The binder covered a face of a bacterial PadR-family transcriptional regulator where helices, strands and their connecting loops meet. Tyrosine, tryptophan and histidine rings lay exposed there, among both acidic and basic side chains.

Target sequence: MPTTATQLGLLQGTLDVLVLKALSWGPQHGHAVARLIRSSTDGAFEVLDGSLYAALHRMEERGWVEAEWGLSDRGKRAKFYRLTASGRQQLRAEVSAWQKYAVAVGKMLGAVAQPA

Starting design, a helical minibinder of 69 residues: SEYLNWLRRDFSEEEIEEAFREAARLFREISEQEFEEYIHELFEDGEHEKAEAILFAYLVLKEEAEAAQ

Every structure here was modelled, and every verdict on binding is a prediction drawn from those models rather than a measurement. Each round was built on and compared with the working design, meaning the best one up to that point.

## Round 1: N5R

N5R, in the binder's first helix, was predicted to boost binding greatly. Asn5 had no stable partner, whereas the longer, positive arginine formed a salt bridge with target Glu61. Binder Glu2, which had started close to that same negative charge, now paired with target Arg58. Better charge matching along this target helix probably explained the gain, although a few other contacts also shifted. Arg5 was carried forward.

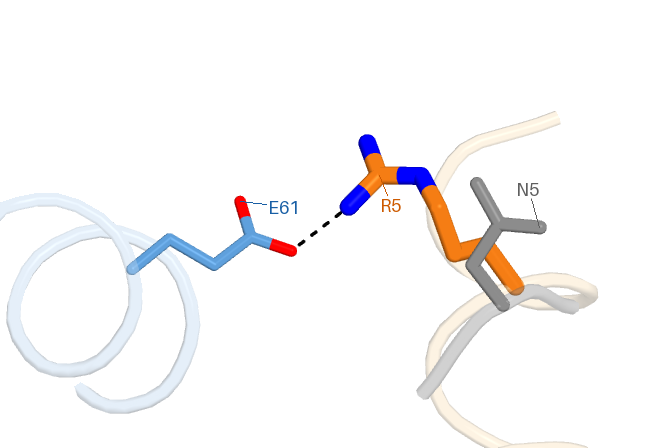
N5R beside target Glu61, with the old side chain in gray, the new one in orange and the target in blue. Here and below, any dashes link polar atoms that lie close in one sampled model; the text goes by what most predictions agree on, which may be fewer bonds.

## Round 2: E52M

In the fourth helix, E52M brought a predicted boost in binding. Glu52 had rested against target Tyr53 and hydrogen-bonded to His57. Methionine gave up that bond but made contact with both rings, and also reached target Trp69 and Lys79. A flexible, nonpolar chain likely suited these aromatic surroundings better than a carboxylate, which is costly to remove from water. Met52 joined the working design.

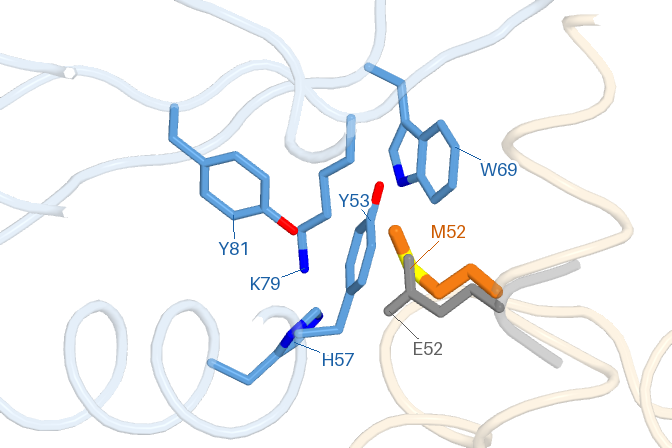
E52M among target Tyr53, His57, Trp69, Lys79 and Tyr81.

## Round 3: F11R

The loop substitution F11R was predicted to diminish binding sharply. Phe11 had leaned against target Trp69, and with arginine the binder could no longer be placed reliably. Loss of that aromatic pairing is a plausible cause, but there were no trustworthy new contacts to check. Phe11 stayed.

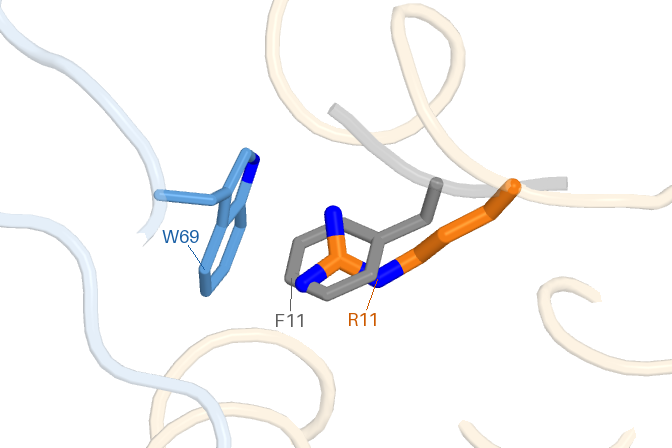
F11R next to target Trp69.

## Round 4: E2A + E44Q

Together, E2A + E44Q diminished predicted binding and were discarded. Alanine in the first helix lost the salt bridge to target Arg58. In the third helix, Gln44 still touched target His31 and kept a backbone hydrogen bond with Arg74, but lacked the hydrogen bond to His31. Either loss could have mattered, and a new bond from binder His40 to target Asp49 apparently did not compensate.

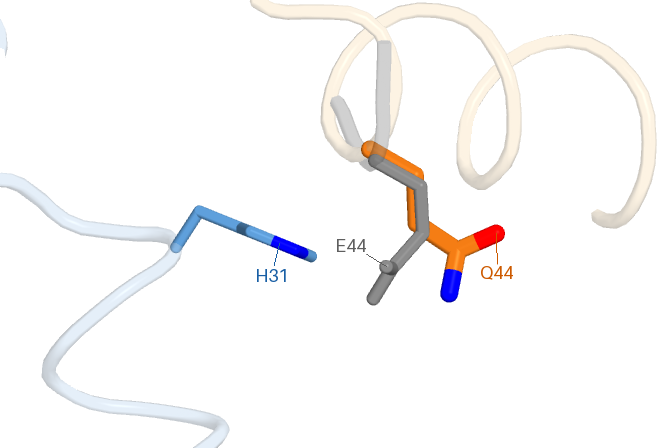
E44Q beside target His31.

## Round 5: I39V

I39V left predicted binding essentially unchanged. Ile39, in the third helix, had sat against target Asp49, which the shorter valine only grazed. Hydrogen bonds appeared from binder Asp10 to target His57 and from binder His40 to target Asp49, so the weakened contact may have been either minor or offset. The working design kept isoleucine.

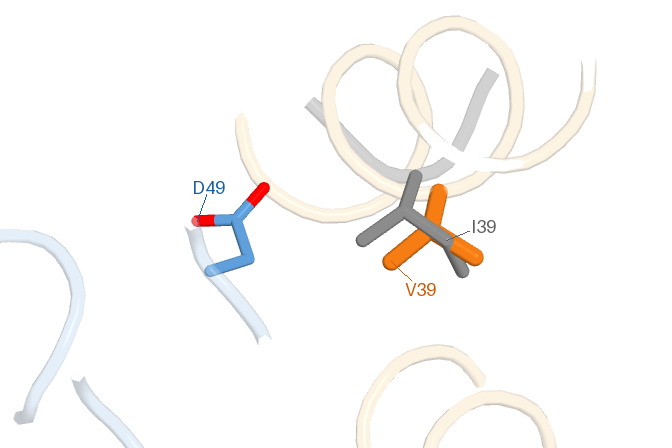
I39V near target Asp49.

## Round 6: H40L + E49M

The pair H40L + E49M was predicted to diminish binding severely and was not kept. Binder position 40 only skimmed the target with either side chain. Met49, in the fourth helix, stayed against target Trp69 and Arg77 and added Ala78, but could not reproduce the salt bridge from Glu49 to Arg77.

Binder Glu15 picked up that arginine, while other contacts disappeared, including binder Phe11 with target Trp69 and the hydrogen bond from binder Glu44 to target His31. The missing charge at position 49 was a reasonable suspect, though this round did not isolate it.

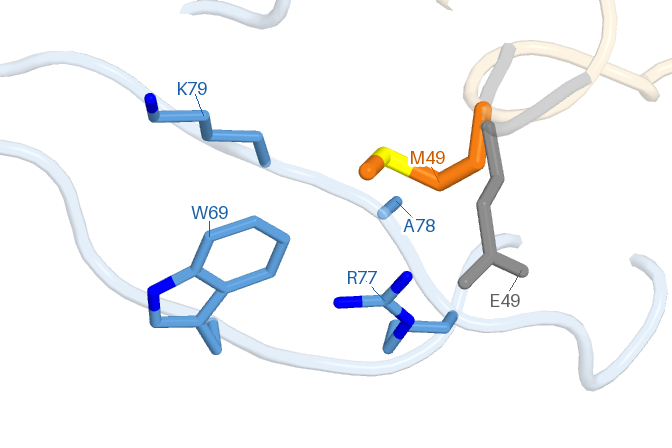
E49M with target Trp69, Arg77, Ala78 and Lys79.

## Round 7: H40Y + M52D

With H40Y + M52D, predicted binding was greatly diminished, and both were dropped. No dependable bound arrangement emerged. Aspartate would put a short, charged group where Met52 had nestled among target Tyr53, His57 and Trp69, which seems a poor match. The bulkier tyrosine at binder position 40 may also have contributed.

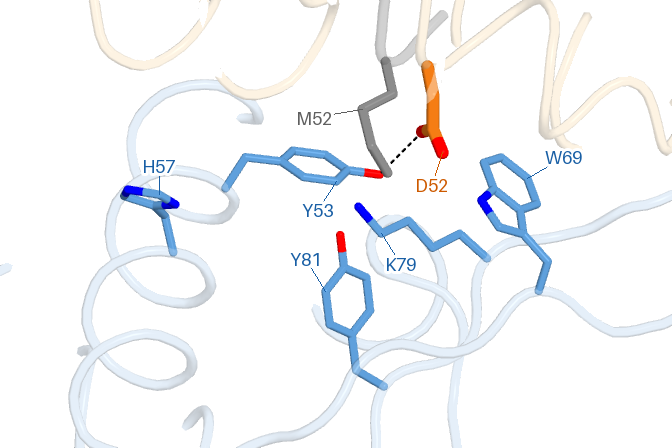
M52D amid target Tyr53, His57, Trp69, Lys79 and Tyr81.

## Round 8: E36Y

E36Y, in the third helix, was predicted to diminish binding substantially. Glu36 had brushed target Leu48 and Asp49, and tyrosine made similarly faint contact with Asp49 and Gly50. Binder His48 lost touch with target His31, but these small changes did not explain so large an effect. Glu36 remained.

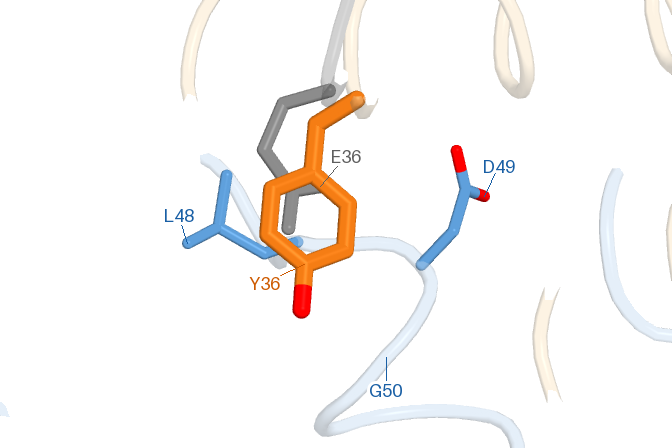
E36Y near target Leu48, Asp49 and Gly50.

## Round 9: E44L + E49Q

Removing two acids through E44L + E49Q strongly diminished computed binding. Leu44 stayed against target His31 but lost the hydrogen bond to it, along with the backbone bond to Arg74. Gln49 still lay against target Trp69 and Arg77, without the salt bridge. Since much of the packing survived, the polar interactions were the likelier loss, though the two substitutions could not be separated. Neither was kept.

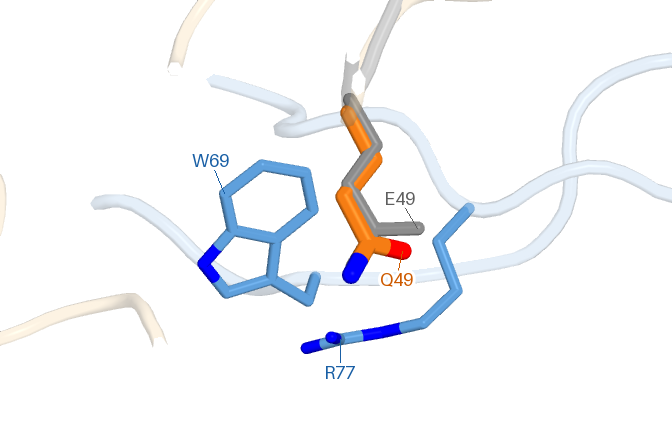
E49Q beside target Trp69 and Arg77.

## Round 10: H48N

H48N was predicted to diminish binding by a wide margin. In the fourth helix, binder His48 had touched target His29, His31 and Ala78, and asparagine retained only Ala78. Binder Phe43 also lost contact with target His31, and binder Asp45 lost its backbone bond to Arg74. The histidine ring probably filled a space that the smaller amide could not, and it was retained.

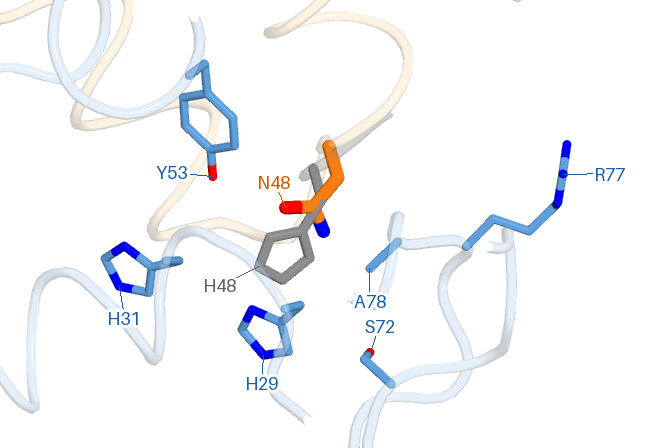
H48N with target His29, His31, Tyr53, Ser72, Arg77 and Ala78.

## Round 11: E41F

The third-helix substitution E41F diminished predicted binding and was set aside. Neither side chain engaged the target consistently, so the contacts offered no explanation. An indirect cost of replacing a helix-friendly charged residue with a hydrophobic ring was one possibility.

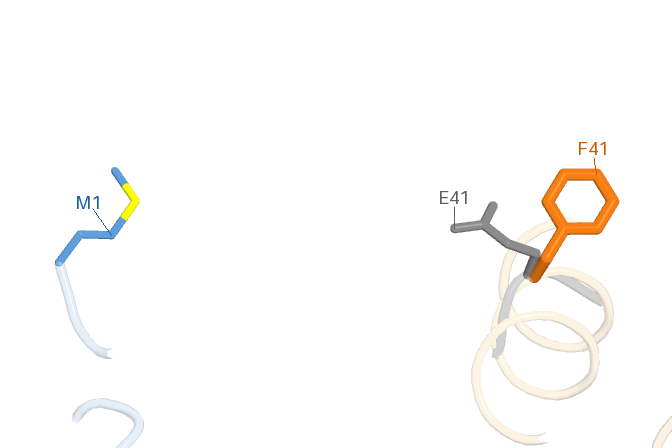
E41F shown with target Met1.

## Round 12: E49N

On its own, E49N was predicted to diminish binding heavily. Asparagine still touched target Arg77 but lost both the salt bridge and the contact with Trp69. Binder Met52 also came away from target Trp69 and Lys79. This single substitution suggested that Glu49 supplied a useful combination of charge and reach, and the glutamate stayed.

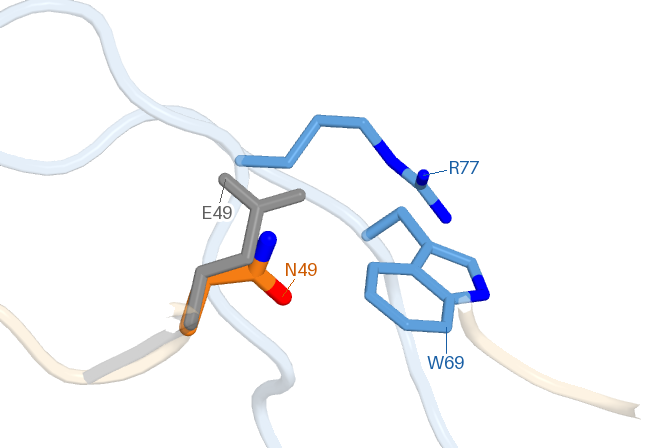
E49N next to target Trp69 and Arg77.

## Round 13: E37I

E37I made no appreciable difference to predicted binding. This third-helix position had no lasting contact with the target before or after, consistent with a site outside the interface. The working design was left as it was.

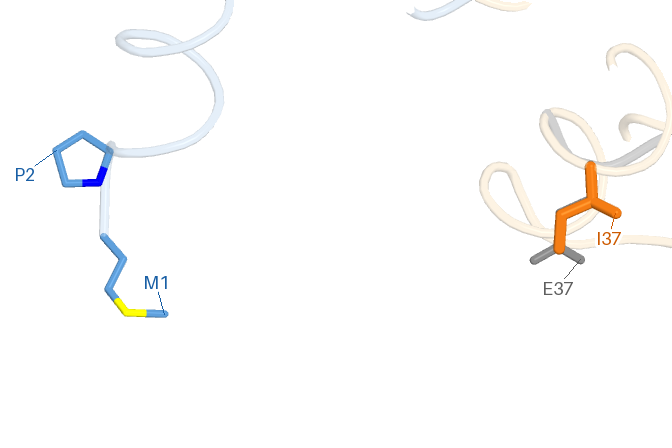
E37I shown with target Met1 and Pro2.

## Round 14: E44I

E44I was predicted to diminish binding and was not adopted. Isoleucine preserved the backbone bond with target Arg74 but no longer touched or hydrogen-bonded to His31, and binder His48 lost that histidine too. Glutamine, leucine and isoleucine at position 44 had now all lacked the His31 hydrogen bond in poorer designs, which pointed to a specific role for the carboxylate.

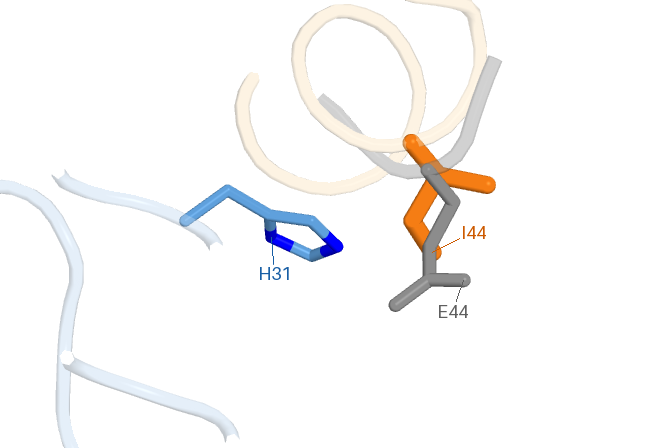
E44I beside target His31.

## Round 15: D10Q + E49L

Combining D10Q + E49L diminished predicted binding drastically, leaving no reliable model of the complex. Binder Asp10 had formed a salt bridge with target Lys79, binder Glu49 had formed one with Arg77, and both had touched Trp69. Neutralizing both presumably loosened the hold on the target's strands, with the share of each unknown. Both acids were retained.

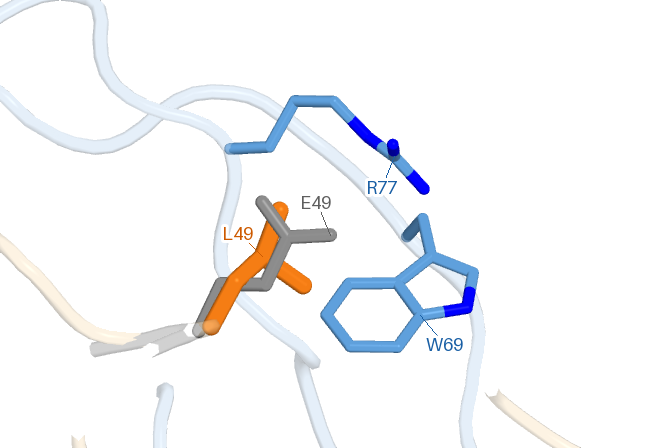
E49L near target Trp69 and Arg77.

## Round 16: F43L + D45F

In the third helix, F43L + D45F was predicted to boost binding. Leu43 met the same target residues as phenylalanine had: His31, Asp49 and Tyr53. Phe45 only grazed target Arg74, to which Asp45 had made a backbone hydrogen bond. Elsewhere, binder His48 lost target His29 and binder Met52 lost target Lys79. These contacts did not account for the gain, and neither substitution could be credited alone. Both entered the working design.

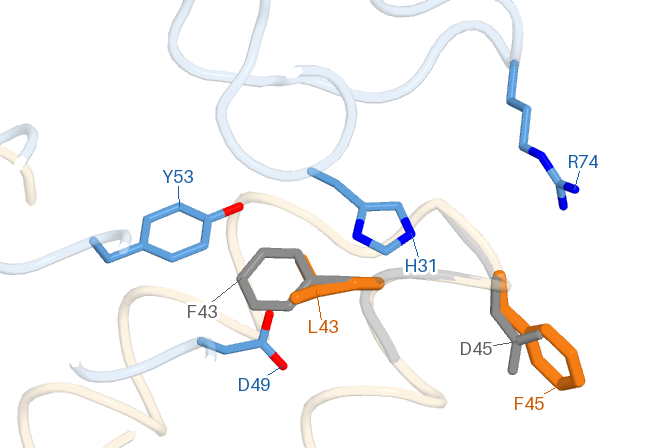
F43L + D45F with target His31, Asp49, Tyr53 and Arg74.

## Round 17: M52W

M52W was predicted to diminish binding steeply. Tryptophan touched target Tyr53, His57 and Trp69 just as methionine had, so the partners alone did not reveal why. The large, rigid indole may have fitted poorly where a slender chain could bend. Met52 stayed.

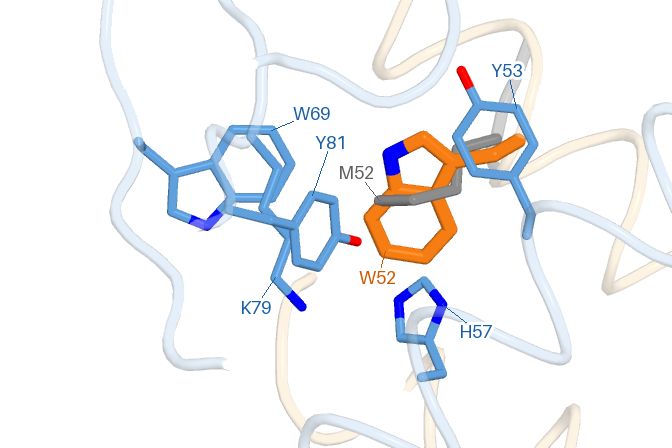
M52W among target Tyr53, His57, Trp69, Lys79 and Tyr81.

## What the target wanted

The best design carried N5R + F43L + D45F + E52M. Its interface was modelled with confidence, and its predicted binding was far better than that of the starting design.

Final sequence: SEYLRWLRRDFSEEEIEEAFREAARLFREISEQEFEEYIHELLEFGEHEKAMAILFAYLVLKEEAEAAQ

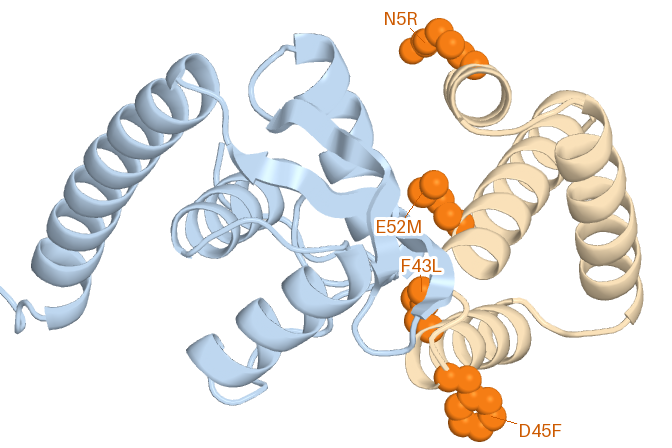
The whole final complex, with the target in pale blue, the binder in pale orange and the side chains that differ from the start as orange spheres.

The predictions favored nonpolar coverage of the target's aromatic patch of Tyr53, His57 and Trp69. Flexible methionine did best among the residues tried at binder position 52, with Phe11 against target Trp69 and the ring of binder His48 against target His31 and Ala78. Leu43 and Phe45 were favored as a pair. Binder Trp6, Leu55 and Phe56 also lined the interface but were never varied.

Around that patch, the predictions favored matched polar partners: binder Arg5 for target Glu61, binder Glu49 for target Arg77, and binder Glu44 for target His31 and, in the final model, Arg35. Binder Asp10 and Glu2 paired with target Lys79 and Arg58 respectively, though neither was tested alone.

The changes to avoid, by these predictions, were removing the acids at binder positions 44 and 49, shrinking His48, putting a charge in place of Phe11, and using an acid or a bulky ring at position 52. Aromatic replacements for Glu36 and Glu41 were also disfavored, so having little contact with the target did not make a position safe to change.